# Reshaping a nanobody against archaeal translation initiation factor 1A

The target was translation initiation factor 1A from Archaea: MPKKKYKSHEVIEIKDVRVPIEGEVLGVVERMVGNDKLVVNCTDGKTRLARIRGKFKKKVWIRNGDIVLVAPWDFQDDRADIVWRYNEGEVKWLKSRGYLSGLNV

The starting nanobody, numbered sequentially along its chain, was: QVQLVESGGGLVQPGGSLRLSCAASRSISSFFSIGWYRQAPGKERESVASHVSGGGTNYADSVKGRFTISRDNAKNTVYLQMNSLKPEDTAVYYCTTLLYDEDGKSWGQGTQVTVSS

No binding was measured; every structure and outcome described here is a computed prediction.

## CDR2 beside the target's T47

The first step was V52T in the binder's CDR2, and scoring it suggested essentially unchanged binding to the target. Valine had packed against T47 on a target strand, whereas threonine only grazed it. The two side chains have a similar branched shape, which may be why trading a methyl for a hydroxyl mattered little. The starting design remained the incumbent, the best design so far and the basis for the next step.

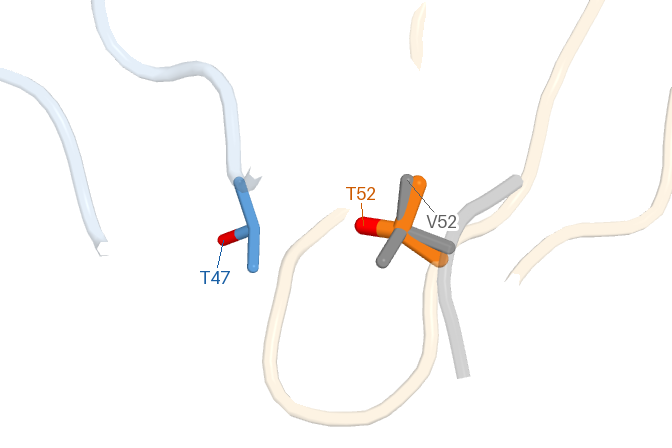
V52T beside target T47, with the old side chain in gray, the new one in orange and the target residue in blue. Throughout, dashed lines are the polar contacts of just the one model drawn; the description keeps to bonds found in a majority of the models.

## CDR1 and the CDR3 loop

The predicted effect of F32E, in CDR1, on binding was negative. The binder's F32 had rested on the target's V39, T47, R48 and L49, all in strands, while the glutamate could not be placed with confidence. Burying a charge against valine and leucine is costly, so this patch probably suited the ring better. F32 was kept.

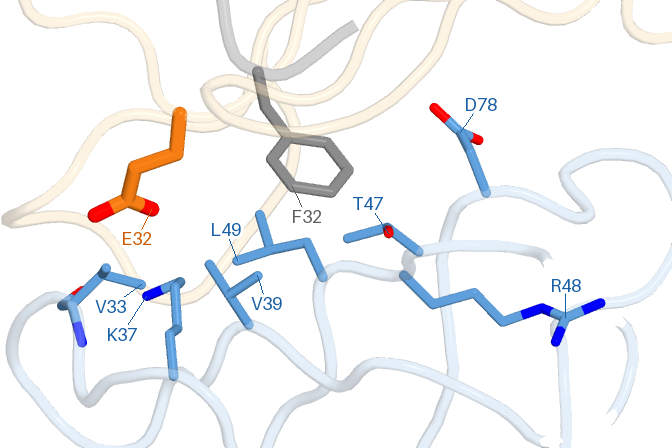
F32E with target residues including V39, T47, R48 and L49.

Per the model, F32K probably impaired recognition of the target. The ring's packing gave way to a lysine with no reliable position, and the replacement was dropped. Since both charges fared worse, the likely trouble was the loss of a broad nonpolar surface, whatever the sign of the charge.

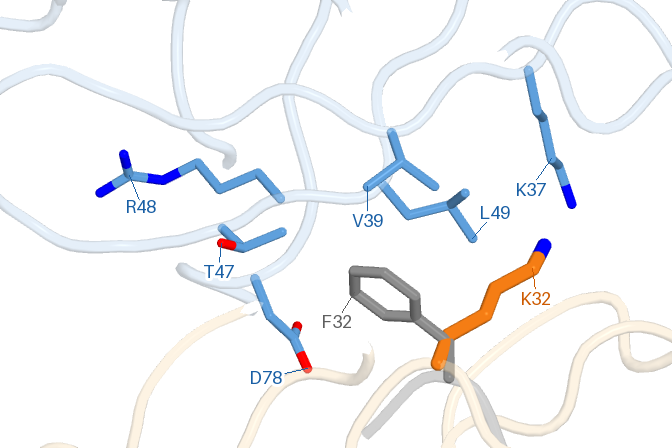
F32K laid onto the earlier design's pose, near target V39, T47, R48 and L49.

The D101G variant, altered in CDR3, was scored against the incumbent, and its predicted binding was judged worse. The aspartate had only brushed the target's K37, and the glycine variant had no dependable pose, so the contacts did not explain the loss. Glycine allows a backbone more freedom and may have unsettled the loop. D101 stayed.

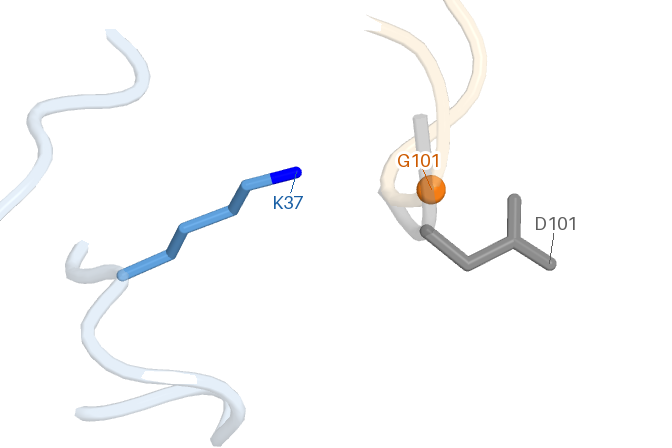
D101G beside target K37.

Back in CDR1, the F32L replacement was predicted to compromise affinity for the target. Where phenylalanine had covered the target's V39 and T47 to L49, leucine found no well-defined seat, and it was not adopted. Leucine is nonpolar but smaller and branched, which suggested that hydrophobicity alone was not enough here.

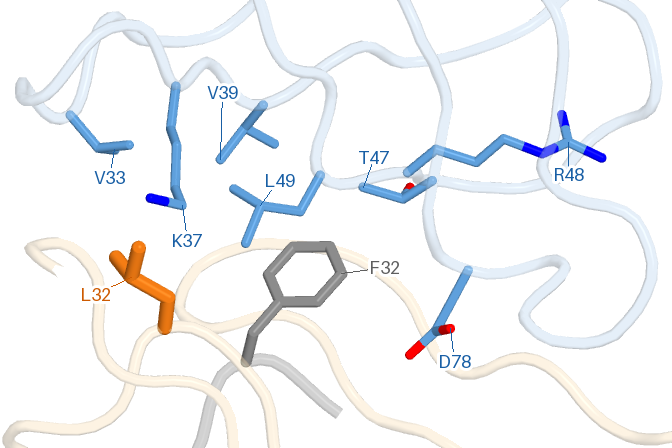
F32L with target residues including V33, V39, T47 and L49.

Judged against the incumbent, the S33G variant's modelled hold on the target was looser. The binder's serine had formed a hydrogen bond with D78 in a target loop; with glycine, the pose was uncertain. Removing the side chain may have both emptied a contact site and made the backbone next to F32 more mobile. The incumbent stood.

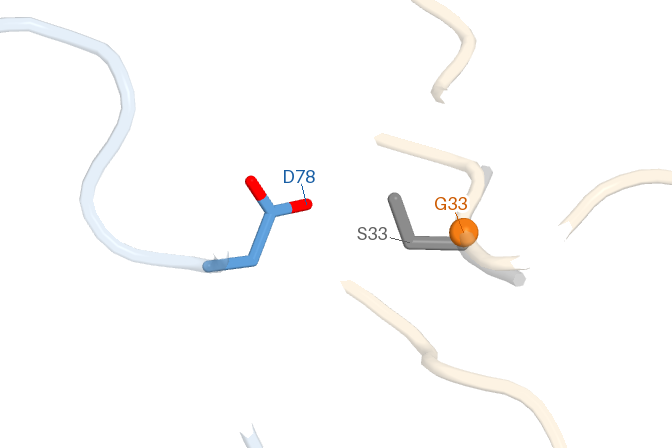
S33G beside target D78.

Scoring F32M suggested poorer binding to the target. Methionine can adapt to many nonpolar surfaces, yet no trustworthy arrangement replaced the ring's contacts with the target strands. A flexible chain gives up more freedom on binding than a rigid ring does, which may have counted against it. The replacement was set aside.

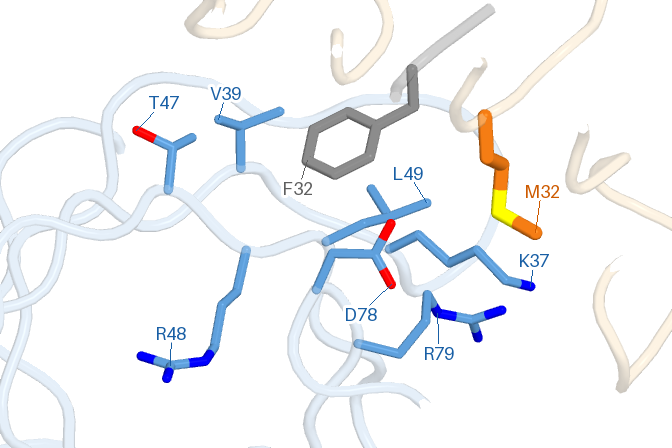
F32M with target residues including V39, T47, R48 and L49.

The computed effect of F32V on binding was negative. Valine's position was unresolved, and its short side chain probably could not span the target's V39, T47, R48 and L49 as phenylalanine had. Together with leucine and methionine, it pointed to a need for the ring's size and flat shape. F32 was again retained.

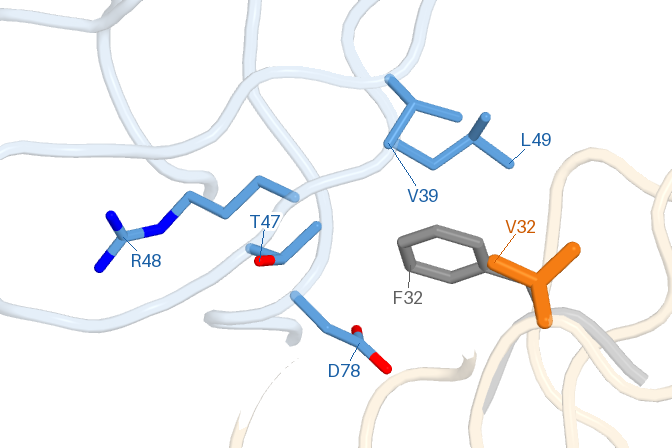
F32V laid onto the earlier design's pose, with target V39, T47, R48, L49 and D78.

Per the model, F32W+V52T probably impaired recognition of the target. The binder's F32 and V52 had both packed on the target's T47, and neither new residue could be located reliably. Because V52T alone had been neutral, the bulkier tryptophan was the likelier cause, although it was not tested by itself. Neither replacement was carried forward.

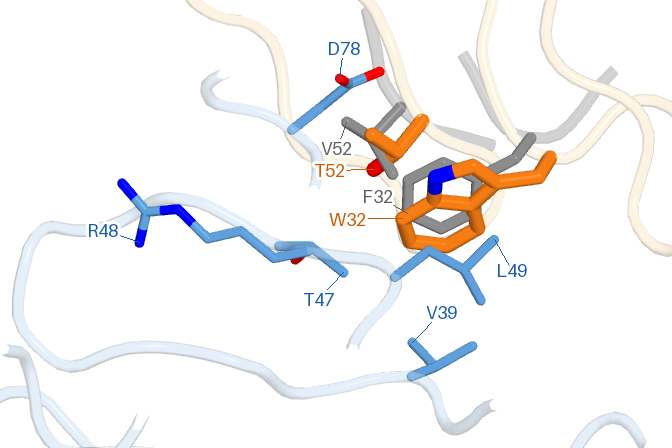
F32W+V52T with target V39, T47, R48, L49 and D78.

The D103N variant, in CDR3, was compared with the incumbent, and its predicted binding was judged about equivalent. Aspartate had formed salt bridges with the target's K37 and R79, along with a backbone hydrogen bond to R79. Uncharged asparagine kept only the backbone bond. Salt bridges near solvent often yield little net benefit because water competes for both charges, and that may have applied here. The incumbent kept D103.

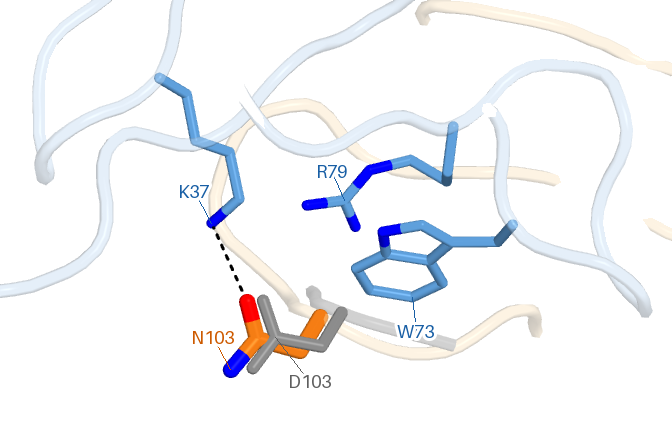
D103N with target K37, W73 and R79.

## CDR2 and CDR1 along the target's strands and D78 loop

The G54F replacement in CDR2 was predicted to boost affinity for the target. Glycine had made no lasting contact, whereas phenylalanine packed against the target's E30, R31 and V39. The ring probably gained by covering the valine and the nonpolar stems of the two charged residues.

Elsewhere, the binder's D103 began to pack on the target's W73 and lost its salt bridge with K37. The hydrogen bond from binder S33 to target D78 also disappeared, as did the backbone bond from binder E102 to target K37. The added packing apparently outweighed these polar losses, and the G54F variant became the incumbent.

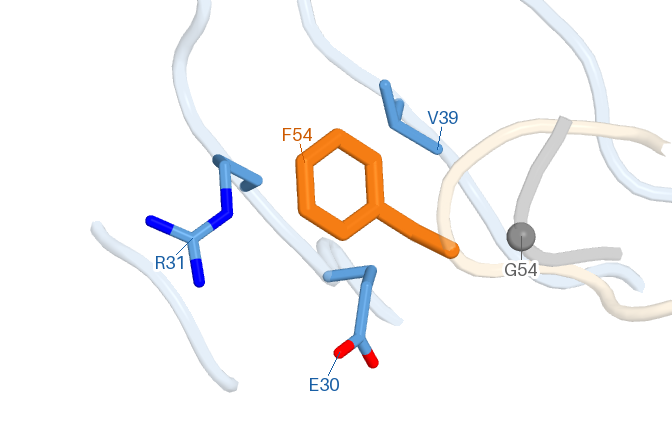
G54F with target E30, R31 and V39.

Judged against this new incumbent, the S33V variant's modelled hold on the target was firmer. By now the serine only skimmed the target's D78; valine packed against it, and the binder's L98 gained contact with the target's Q76. A nonpolar residue is an unusual partner for aspartate, but valine may have filled the space better while its branched shape steadied the backbone. That reading also fitted the earlier loss with glycine. S33V was carried forward alongside G54F.

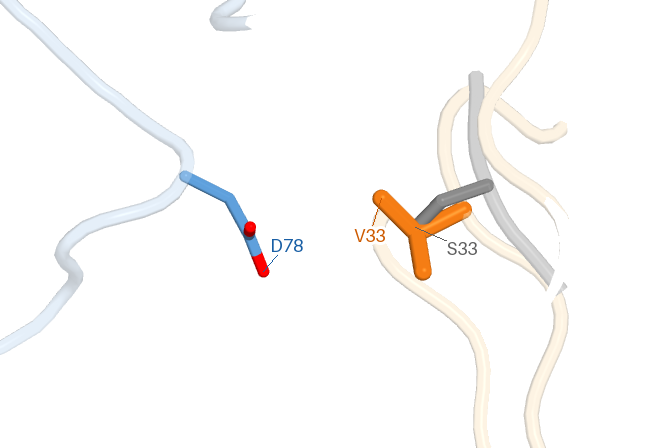
S33V beside target D78.

Scoring S53L, in CDR2, suggested poorer binding to the target. Serine had lain at the fringe of the target's V39 and T47, and leucine also reached the target's V33 without packing closely on any of them. The binder's D103 picked up a backbone hydrogen bond to target R79, but the binder's V33, L98 and D103 lost their packing on target D78, Q76 and W73, respectively. The extra bulk may have shifted the binder away from that loop. S53 stayed.

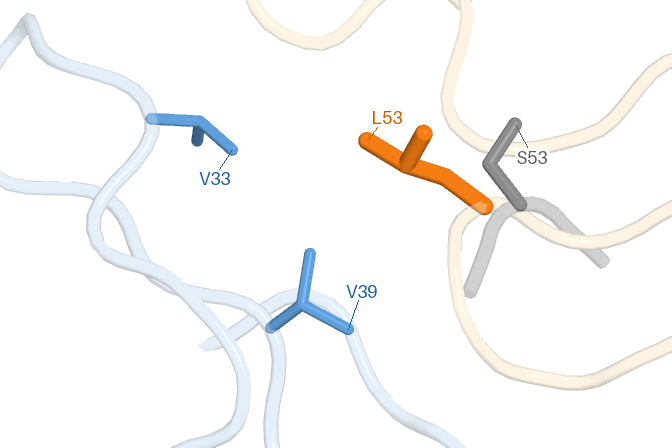
S53L with target V33 and V39.

## CDR3 and its neighbours across the interface

The predicted effect of L98T on binding was negative. The binder's leucine had lain against the target's Q76 and R79. Threonine instead packed on the target's D78 and hydrogen-bonded to it, while binder G104 gained a backbone hydrogen bond to target Q76. New hydrogen bonds must replace bonds to water, and these apparently did not repay the loss of leucine's larger nonpolar surface. L98 was retained.

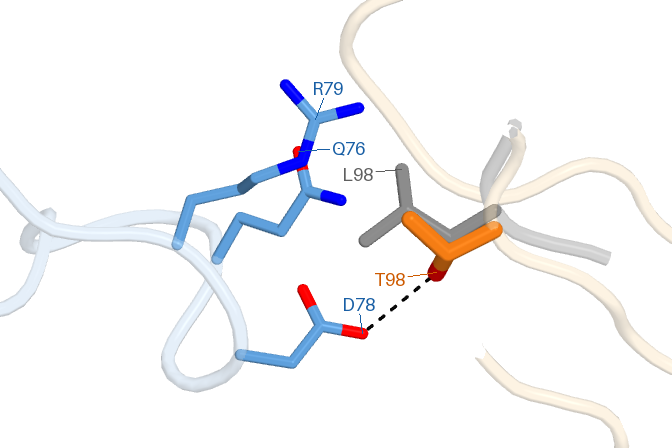
L98T with target Q76, D78 and R79.

Per the model, F32W+V33G in CDR1 probably impaired recognition of the target, and by a large margin. The binder's F32 had covered the strand patch and its V33 had leaned on the target's D78, but neither replacement took up a credible position. An oversized ring beside a more flexible backbone could have disturbed both contacts, although this step could not apportion the damage. The pair was discarded.

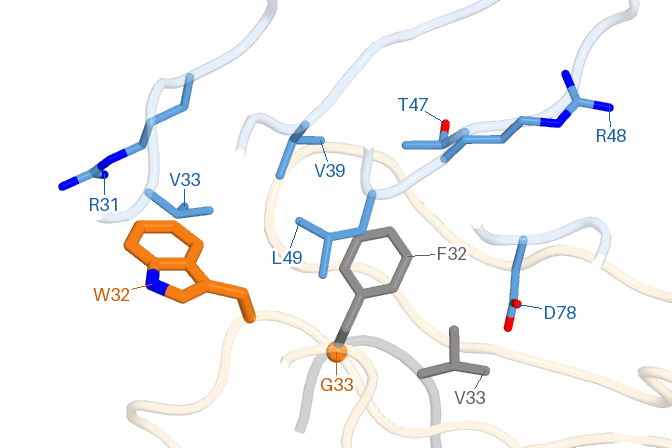
Binder F32W+V33G with target residues including V39, T47, R48, L49 and D78.

The L99I+G104D variant was scored against the incumbent, and its predicted binding was judged worse. Isoleucine, like the leucine before it, made only glancing contact with the target's L49. Glycine had just reached the target's Q76, while aspartate found no consistent partner. These small differences did not explain the result. Either replacement might have altered the shape of CDR3, and neither was kept.

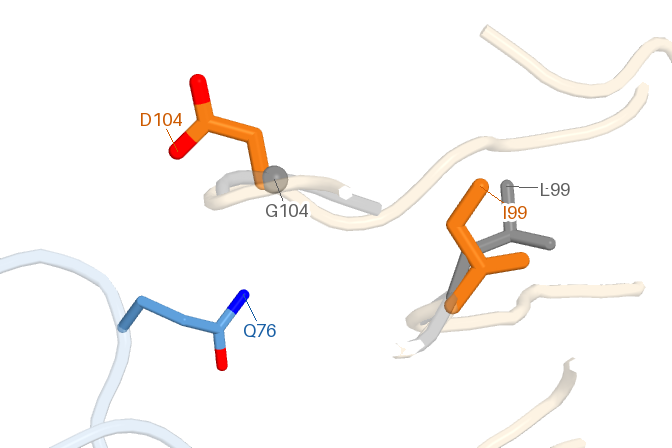
L99I+G104D with target Q76.

The N58K+E102S pair was predicted to boost affinity for the target. The binder's N58, which had packed on the target's K46 in the starting design, had no stable contact in the incumbent; the longer lysine hydrogen-bonded to the backbone of the target's G45. In CDR3, serine preserved glutamate's backbone hydrogen bond to the target's R79, an interaction that needs no particular side chain. The gain could have come from the new bond, the removal of a negative charge or both, so neither replacement could be credited alone. Both joined the incumbent.

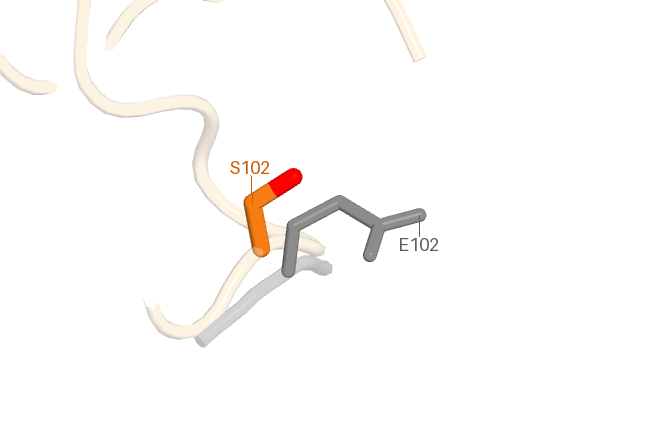
E102S, with no target residue close enough to be drawn.

## The assembled interface

The best design overall carried S33V+G54F+N58K+E102S: QVQLVESGGGLVQPGGSLRLSCAASRSISSFFVIGWYRQAPGKERESVASHVSFGGTKYADSVKGRFTISRDNAKNTVYLQMNSLKPEDTAVYYCTTLLYDSDGKSWGQGTQVTVSS

Its predicted binding was far better than that of the starting nanobody, and its interface was modelled with moderate confidence.

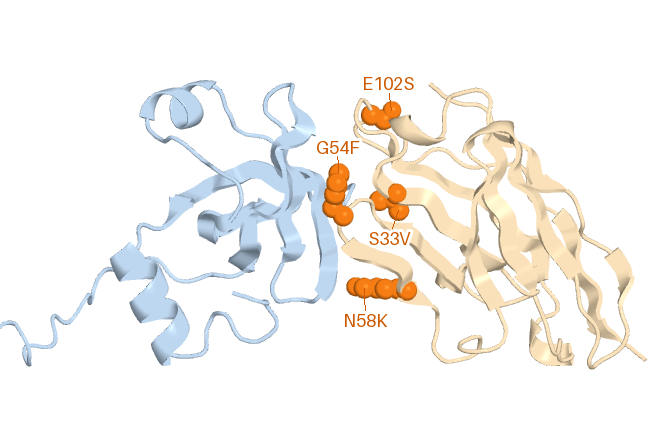
The whole final complex, with the target in pale blue, the binder in pale orange and the side chains that differ from the start as orange spheres.

The predictions favored a binder that covered the target's strands with aromatic rings. Phenylalanine at binder position 32 lay on target V39, T47, R48 and L49, and phenylalanine at 54 extended that coverage to target E30 and R31. Nearby, position 52 accepted either valine or threonine beside target T47. Lysine at 58, reaching the target's G45 backbone, was favored in combination with serine at 102.

Around the target's D78 loop, the predictions favored nonpolar packing, with valine at binder position 33 and leucine at 98. The binder's D103 packed on target W73 and paired with R79, although its charge had seemed dispensable in the starting design. Binder Y100 met target V33, L49 and K37, and binder K105 packed on target Q76 and formed a salt bridge with D78; neither was varied, so their preferences remained unknown.

The changes to avoid, by these predictions, were charged or aliphatic substitutes for the binder's F32, and probably tryptophan there too, along with glycine at 33 or 101, leucine at 53, threonine at 98 and the L99I+G104D pair. On the whole, the modelled target rewarded well-fitted packing more consistently than additional hydrogen bonds or salt bridges.